# Mutating a helical minibinder against a Streptomyces SMI1/KNR4 family protein

The surface that the binder covers on this Streptomyces SMI1/KNR4 family protein is made largely of strands and loops. One part is hydrophobic, with two tryptophans and a proline. The other offers leucine side chains and exposed backbone groups that can form hydrogen bonds.

Target sequence: MASSQLPPGWTLEEIRRVSGDREARPLHTARVVTGWPVQSGRLRPEIVLGFHDLCLVKAVNDEDWYMGSLNDDGSVTCWSVYGNFYDALRGL

Starting binder, 79 residues: NKDEENRRLLEEIADEILEEFRSELSEEDIEKFKKFAPDFIEIFLAPLREEPNDEELREEVVEPFKEILRYYLKNLIAR

Co-folded model of the target and the binder:
């Protein structure tokens, strides 16, 4: 699935409300996502959400949510991790 | 011990960076940063624990730590 998607059970309006970012939006997953120091190397993104210049990423075969920077070239560098989506939204 | 020294260093850096942006942040955003910072610090301590006496590594961790905190705070200001 290389298209934009939302987490199961969440609407975009709920994501915008809980994160406090009215411009929150799903991004497509065809982008380079790396981690440091949280996770070395590449992540395989399943869901990518944009919050201005920050991203939340759900990776394939990983229960955690990652937070990172949306770089100018469209790549994402993740530097934080959360055990569930609600906590990740509240960290924004 | 070295872990406590490094933790205190990152805490001091986080406080300094918060002060750099304090006048542009709401009280809610300041509280959000204070809640976020301890977990963020723990994440960056992990590489330092691997080689606690490596001064070069310390600099290689501290600079990205600063850059990412500034990036995070600028995002709070922008929305």
């Amino acid at each position: 699935m290389a298209s934009s998607q939302l987490p199961p059970g969440w609407t975009l309006e709920e994501i915008r409300r809980v994160s406090g970012d009215r411009e929150a939006r799903p991004l497509h997953t065809a982008r380079v996502v790396t981690g440091w120091p949280v996770q070395s190397g590449r992540l395989r993104p399943e869901i990518v959400l944009g919050f201005h210049d920050l991203c939340l990423v759900k990776a394939v075969n990983d229960e955690d949510w990652y937070m990172g920077s949306l770089n100018d070239d469209g790549s994402v560098t993740c530097w934080s991790v959360y055990g569930n989506f609600y906590d990740a939204l509240r960290g924004l | 011990n070295k872990d406590e020294e490094n933790r205190r260093l990152l805490e001091e850096i986080a406080d300094e960076i918060l002060e750099e942006f304090r006048s542009e942040l709401s009280e809610e955003d300041i509280e959000k940063f204070k809640k976020f910072a301890p977990d963020f610090i723990e994440i960056f301590l992990a590489p330092l624990r691997e080689e606690p006496n490596d001064e070069e590594l310390r600099e290689e961790v501290v600079e990205p730590f600063k850059e990412i905190l500034r990036y995070y705070l600028k995002n709070l200001i922008a929305r």

In the starting model, the binder's second and third helices lie on this surface. Binder Phe36, Phe40 and Ile68 rest against target Trp79, while binder Ile43, Phe44, Pro47 and Pro64 cover the area around target Trp36 and Pro37. Binder Tyr71 meets target Asp53 and Ser69, and binder Lys32, Tyr72, Asn75 and Arg79 hydrogen-bond to the target's backbone.

Every structure and every effect on binding here is a computational prediction, not a measurement. Mutations are always in the binder, and each variant is built from and compared with the baseline, the best design so far.

## Ala78→Ser

Ala78→Ser gives a poorer predicted binder. The alanine, at the end of helix 3, only grazes target His52, yet the serine variant cannot be placed reliably on the target. Serine's lower helix propensity may matter, since so light a contact explains little.

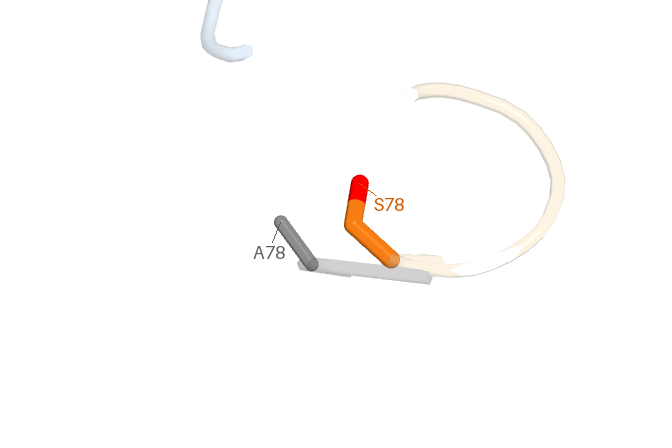
Ala78→Ser, with the old side chain gray and the new one orange; target residues, blue in close-ups, are too distant to be drawn here. These views use one predicted model apiece and draw its polar contacts as dashes; the text counts only contacts that most of the models share.

## Phe44→Trp/Val61→Phe

This pair is predicted to be very harmful. In the baseline, Phe44 on helix 2 lies against target Trp36 and Pro37, and Val61 on helix 3 brushes the same tryptophan. The variant has no dependable bound structure, perhaps because two enlarged side chains crowd one spot.

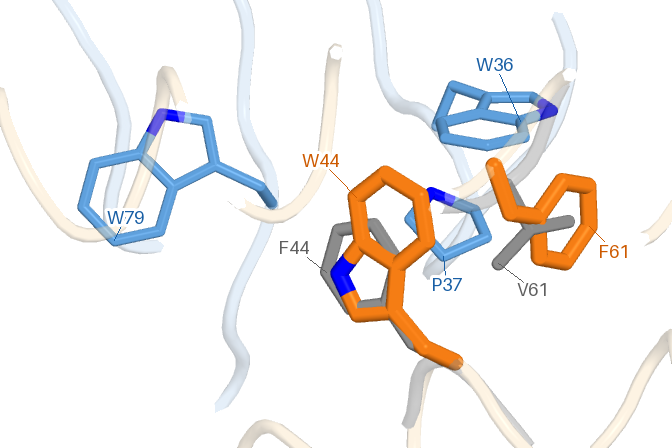
Phe44→Trp/Val61→Phe laid onto the baseline pose, beside target Trp36, Pro37 and Trp79.

## Lys32→Glu/Ile68→Val

The variant is a much poorer predicted binder, and its placement is uncertain. Lys32 on helix 2 donates a hydrogen bond to the backbone of target Leu92, which a glutamate side chain cannot do. Valine also shortens the helix 3 side chain that reaches target Trp79. Either loss could be responsible.

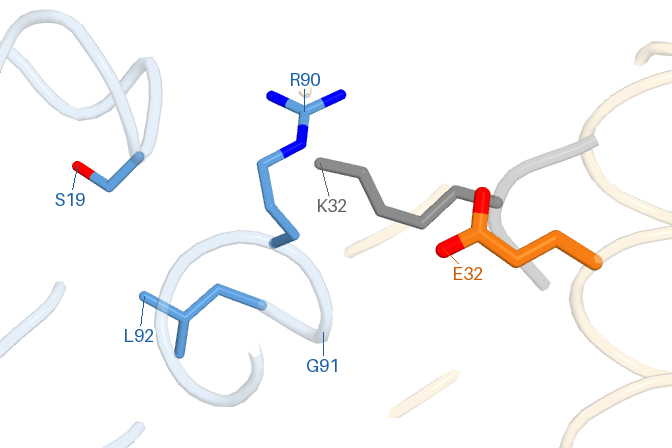
Lys32→Glu with target Ser19, Arg90, Gly91 and Leu92.

## Phe44→Trp/Leu76→Met

Together these mutations are predicted to be strongly harmful. They replace the phenylalanine on target Trp36 and Pro37 and a helix 3 leucine that skims target Leu92, and no clear binding mode remains. Both variants with tryptophan at binder position 44 fare badly, suggesting that it is too bulky, although neither isolates it.

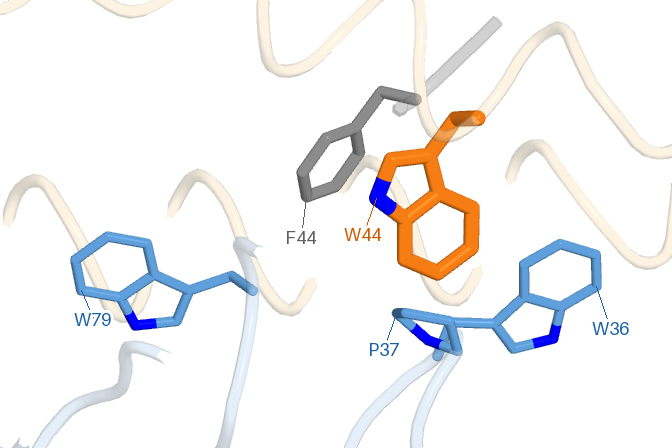
Phe44→Trp near target Trp36, Pro37 and Trp79.

## Pro64→Lys

Pro64→Lys is predicted to be harmless but brings no clear gain, so the starting design stays as the baseline. Like the proline, the lysine in helix 3 leans on target Trp36, plausibly through its methylene chain. Binder Arg79 gains packing against target Leu92, while binder Tyr72 loses contact with target Leu54 and binder Asn75 loses its hydrogen bond to target Asp53.

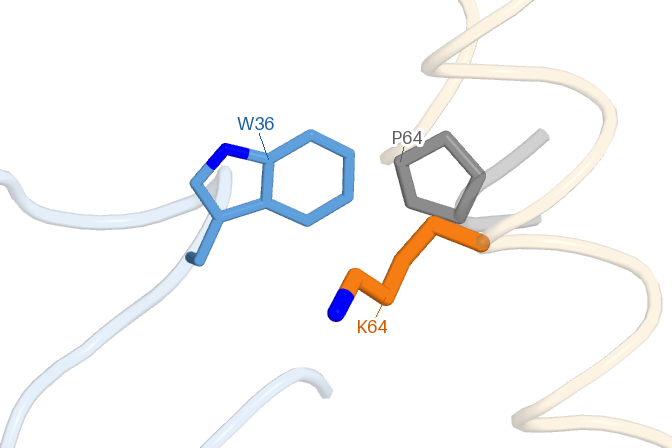
Pro64→Lys next to target Trp36.

## Phe40→Leu/Phe44→Met/Leu57→Phe/Pro64→Lys

This variant is a better predicted binder, and all four mutations enter the baseline. On helix 2, Leu40 only brushes target Trp79 and Ser80, where phenylalanine lay against the tryptophan. Met44 keeps the contact with target Trp36 but not Pro37. On helix 3, Lys64 rests on target Trp36, and position 57 has no consistent target contact before or after.

Elsewhere, binder Ile43 loses target Pro37 and Val38, and binder Asn75 loses its bond to target Asp53. These losses do not explain the gain. Flexible aliphatic side chains may settle more easily around the target's tryptophans, but no single mutation can be credited.

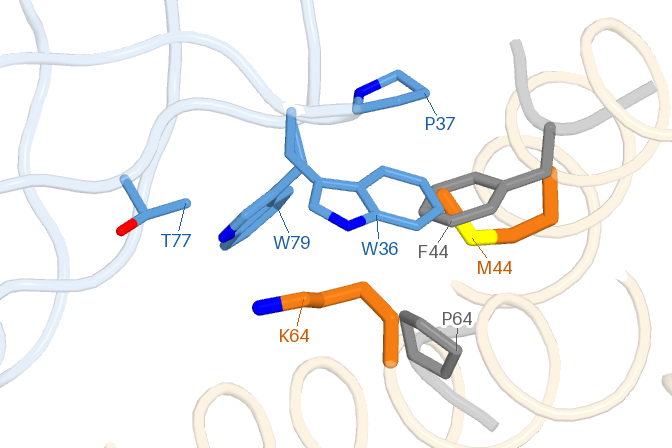
Phe44→Met and Pro64→Lys with target Trp36, Pro37, Thr77 and Trp79.

## Lys32→Trp/Lys64→Phe

Making both lysines aromatic yields a far poorer predicted binder with no trustworthy pose. In the baseline, Lys32 bonds to the backbone of target Leu92 and Lys64 lies on target Trp36. A rigid indole is unlikely to reproduce the reach of the Lys32 amine, though the two effects cannot be separated.

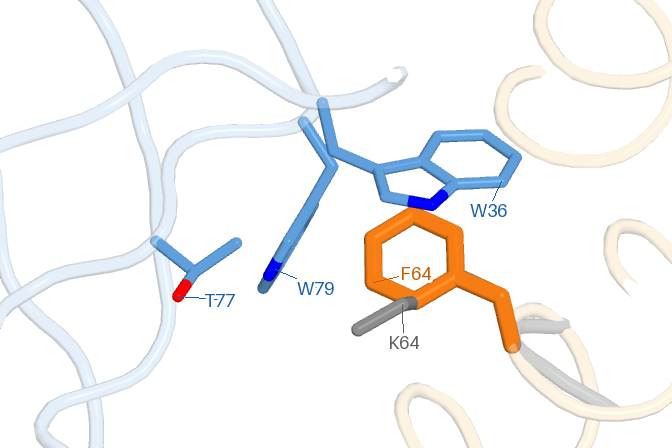
Lys64→Phe overlaid on the baseline pose, with target Trp36, Thr77 and Trp79.

## Lys32→Gln/Leu40→Asn

The prediction for this pair is strongly harmful, and the bound arrangement is unresolved. Glutamine can donate a hydrogen bond, but it lacks the charge and length that Lys32 brings to target Leu92. Asparagine puts a polar group with low helix propensity where Leu40 borders target Trp79. Both may contribute.

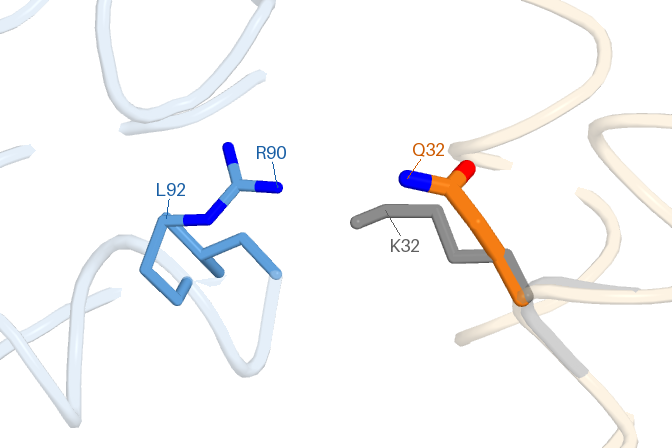
Lys32→Gln placed on the baseline pose, near target Arg90 and Leu92.

## Arg79→Tyr

Arg79→Tyr alone makes a much poorer predicted binder. The binder's C-terminal arginine hydrogen-bonds to the backbone of target Ser19 and Leu92 and lies against target Asp21. With tyrosine, the complex is no longer modelled convincingly. A likely reason is that one neutral hydroxyl cannot replace a guanidinium group, with its multiple donors and its positive charge beside an aspartate.

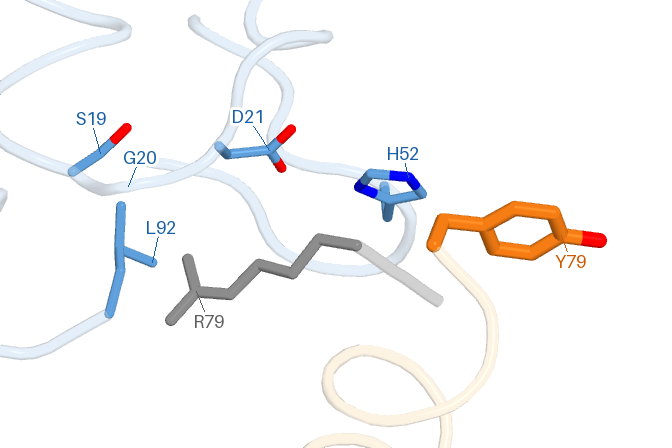
Arg79→Tyr on the baseline pose, among target Ser19, Gly20, Asp21, His52 and Leu92.

## Val61→Trp

This mutation is predicted to be very harmful. Val61 sits against target Trp36 in the current baseline, and the tryptophan variant finds no reliable fit. Limited room would account for this result and is consistent with the earlier variant carrying phenylalanine here.

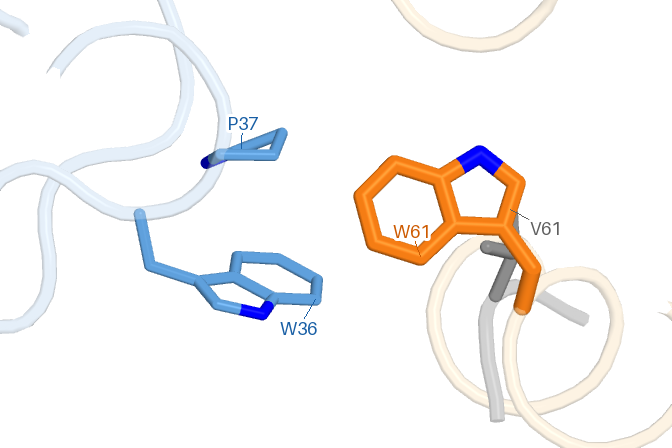
Val61→Trp beside target Trp36 and Pro37.

## Tyr71→Arg/Arg79→Ala

A far poorer predicted binder results, with its position on the target in doubt. Tyr71 on helix 3 covers target Asp53, Leu54 and Ser69 in the baseline, and alanine at binder position 79 cannot make arginine's side-chain hydrogen bonds. Losing Arg79 may be enough, so the variant says little about position 71.

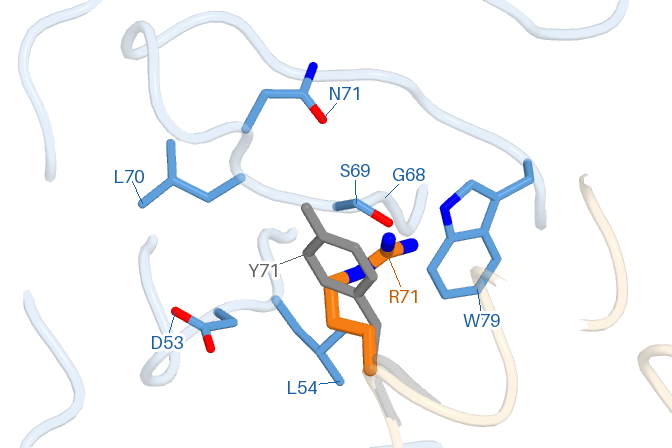
Tyr71→Arg superposed on the baseline pose, with target residues including Asp53, Leu54, Ser69 and Trp79.

## Lys64→Asn/Ile68→Val

Shortening these two helix 3 side chains is predicted to be highly harmful. Lys64 and Ile68 reach target Trp36 and Trp79 respectively, and the variant's own contacts are too uncertain to read. Reduced cover of the indole rings is a plausible cause, in keeping with the earlier variant containing Ile68→Val.

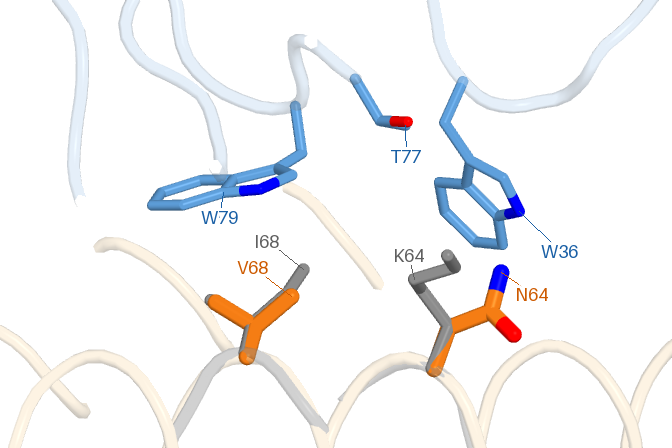
Lys64→Asn/Ile68→Val laid onto the baseline pose, with target Trp36, Thr77 and Trp79.

## Asn1→Ser/Glu51→Asn

This pair is predicted to be helpful, and both mutations are carried forward. Position 1 is the binder's N-terminus, and position 51 is in the loop between helices 2 and 3. Neither touches the target consistently, before or after, so the contacts offer no explanation. An indirect effect of loop shape or charge is possible.

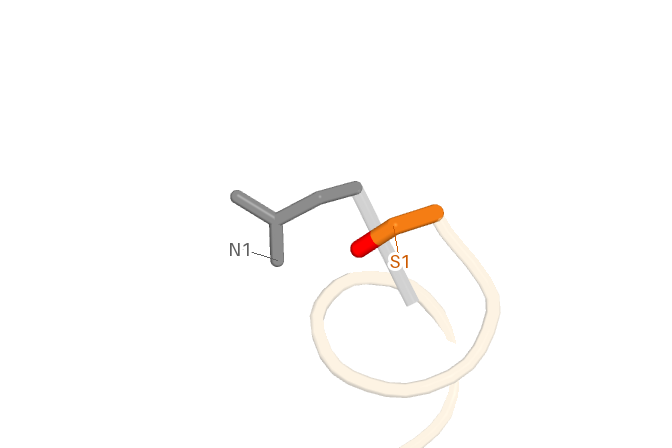
Asn1→Ser, with no target residue near enough to draw.

## Ile43→Val/Lys64→Trp/Ala78→Ser/Arg79→Asn

The combination is a much poorer predicted binder, without a well-defined pose. It alters the binder residues that meet target Ser80, Trp36 and His52, as well as the arginine bridging target Ser19 and Leu92. Earlier single mutations cast suspicion on binder positions 78 and 79, without clearing the other two.

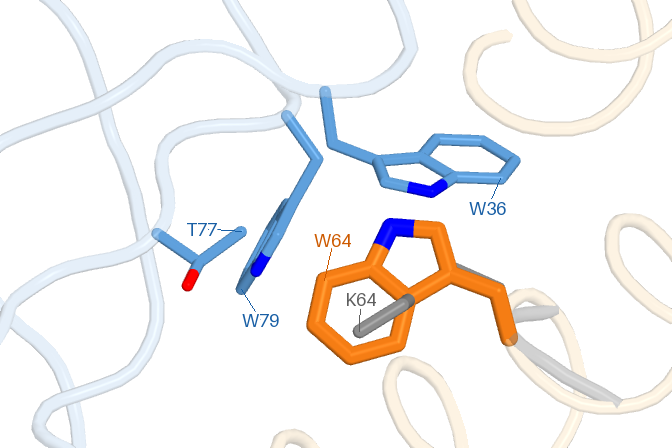
Lys64→Trp overlaid on the baseline pose, near target Trp36, Thr77 and Trp79.

## Lys64→Phe/Ala78→Ser

These mutations are predicted to be harmful together. Phe64 keeps the lysine's contact with target Trp36 and extends to target Thr77 and Trp79, and binder Asn75 regains its bond to the backbone of target Asp53. Ser78, however, only grazes target His52, against which the baseline's alanine packs. Ala78→Ser is unfavorable alone in the starting design and may be the cause here, leaving the value of the wider aromatic contact unknown.

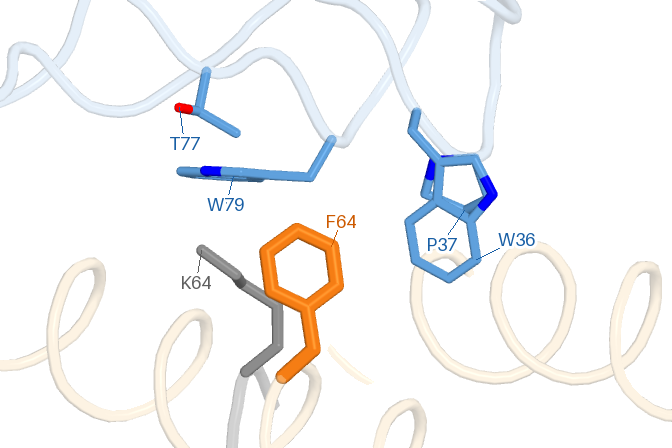
Lys64→Phe with target Trp36, Pro37, Thr77 and Trp79.

## Glu60→Asp/Lys64→Arg

This variant is a far poorer predicted binder, although both charges are conserved. Asp60 skims target Trp36 as the glutamate does, and Arg64 lies on that ring like the lysine. Binder Ile43, Met44 and Tyr72 even gain packing on target Val38, Pro37 and Gly91 respectively. The contacts do not account for the outcome, though aspartate's weak helix propensity may cost helix 3 some stability.

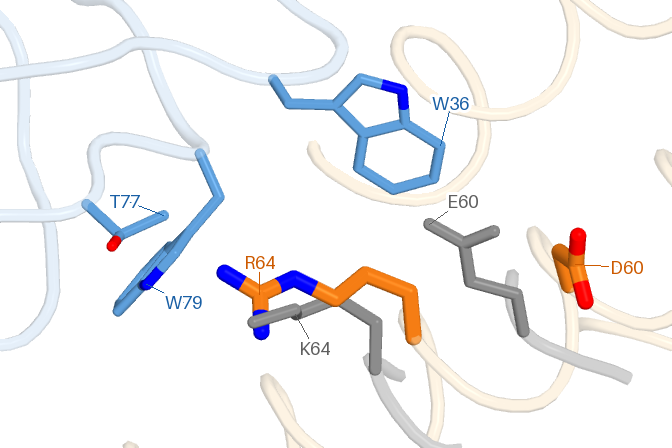
Glu60→Asp/Lys64→Arg beside target Trp36, Thr77 and Trp79.

## Glu60→Met/Arg79→Leu

Swapping these charged residues for hydrophobic ones is predicted to be very harmful, and no credible complex emerges. Glu60 has only a glancing contact with target Trp36. The likelier cause is Leu79, whose side chain can neither bond to the backbone of target Ser19 and Leu92 nor complement target Asp21.

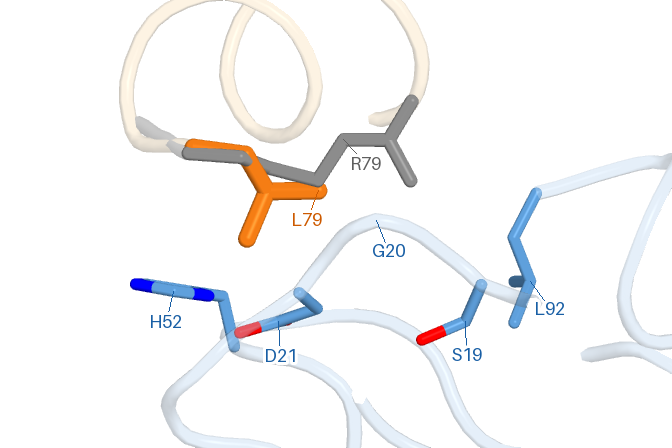
Arg79→Leu placed on the baseline pose, with target Ser19, Gly20, Asp21, His52 and Leu92.

## Met44→Ala/Pro47→Ala/Asn75→Trp/Ala78→Ser

The four mutations give a much poorer predicted binder. Trp75 keeps the asparagine's contact with target Leu54, adds target Leu92 and hydrogen-bonds to the backbone of target Phe51. Ala47 still meets target Pro37, but Ala44 scarcely reaches target Trp36, and Ser78 loses steady contact with target His52.

Binder Leu40 gains packing on both target tryptophans and binder Ile43 on target Trp36. Meanwhile, binder Tyr72 comes off target Leu92 and binder Arg79 off target Asp21. The new indole may be displacing its neighbors, but the other mutations could equally be at fault.

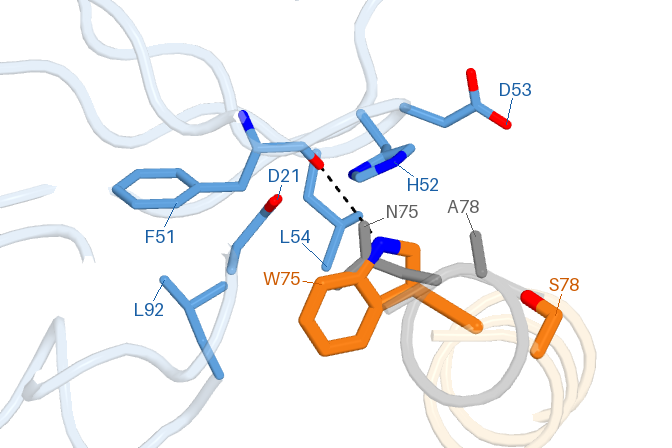
Asn75→Trp and Ala78→Ser with target Asp21, Phe51, His52, Asp53, Leu54 and Leu92.

## Tyr71→Ile

Tyr71→Ile makes a far better predicted binder and becomes the baseline. In the preceding baseline, the tyrosine lies against target Asp53 and Ser69, whereas isoleucine meets target Asp53 and Leu54. Binder Lys32 also gains a hydrogen bond to the backbone of target Arg90. A compact aliphatic side chain probably suits the target leucine better than a long phenol and may let the helices seat more favorably.

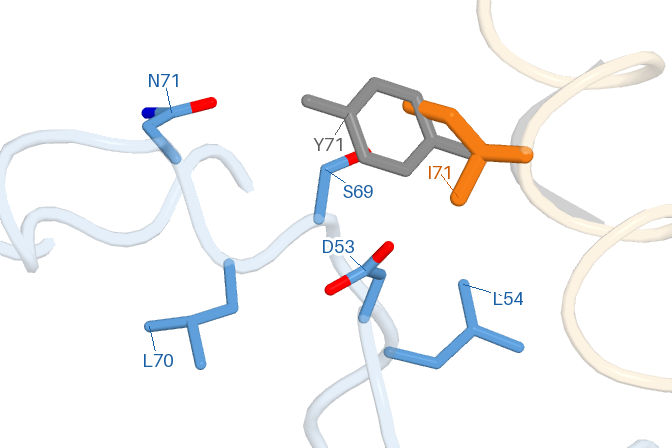
Tyr71→Ile with target Asp53, Leu54, Ser69, Leu70 and Asn71.

## Asn1→Ser/Phe40→Leu/Phe44→Met/Glu51→Asn/Leu57→Phe/Pro64→Lys/Tyr71→Ile

The best design overall carries these seven mutations. It is a far better predicted binder than the start, and its interface is modelled with confidence.

Final sequence: SKDEENRRLLEEIADEILEEFRSELSEEDIEKFKKFAPDLIEIMLAPLRENPNDEEFREEVVEKFKEILRIYLKNLIAR

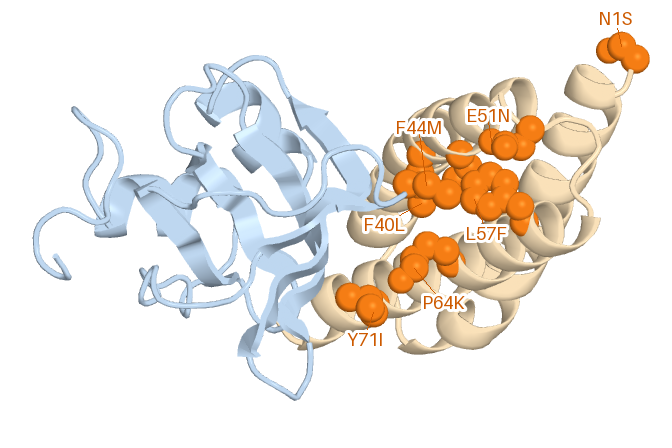
The whole final complex, with the target pale blue, the binder pale orange and the side chains that differ from the start as orange spheres.

On the hydrophobic part of the site, the predictions favor a close cover of mostly aliphatic side chains. Binder Met44, Val61 and Lys64 surround target Trp36, and binder Phe36 and Ile68 meet target Trp79. Binder Pro47 and Phe57 now both touch target Pro37, and binder Ile43 rests on target Ser80. Further along helix 3, a branched hydrophobic residue at position 71, against target Asp53 and Leu54, gives the clearest single gain. Binder Asn75 also lies on target Leu54, and alanine is preferred to serine at binder position 78, beside target His52.

At the target's exposed backbone, the predictions favor long hydrogen-bond donors. Binder Lys32 reaches target Arg90 and Leu92, binder Tyr72 reaches target Gly91, and binder Arg79 bridges target Ser19 and Leu92. Every variant that replaces Lys32 or Arg79 is a much poorer predicted binder, although only Arg79 is mutated alone.

The predictions also argue against tryptophan at binder position 61 and, less directly, against tryptophan at 44 or valine at 68. Extra contacts alone are a poor guide on this surface, since several variants that add them are poorer predicted binders.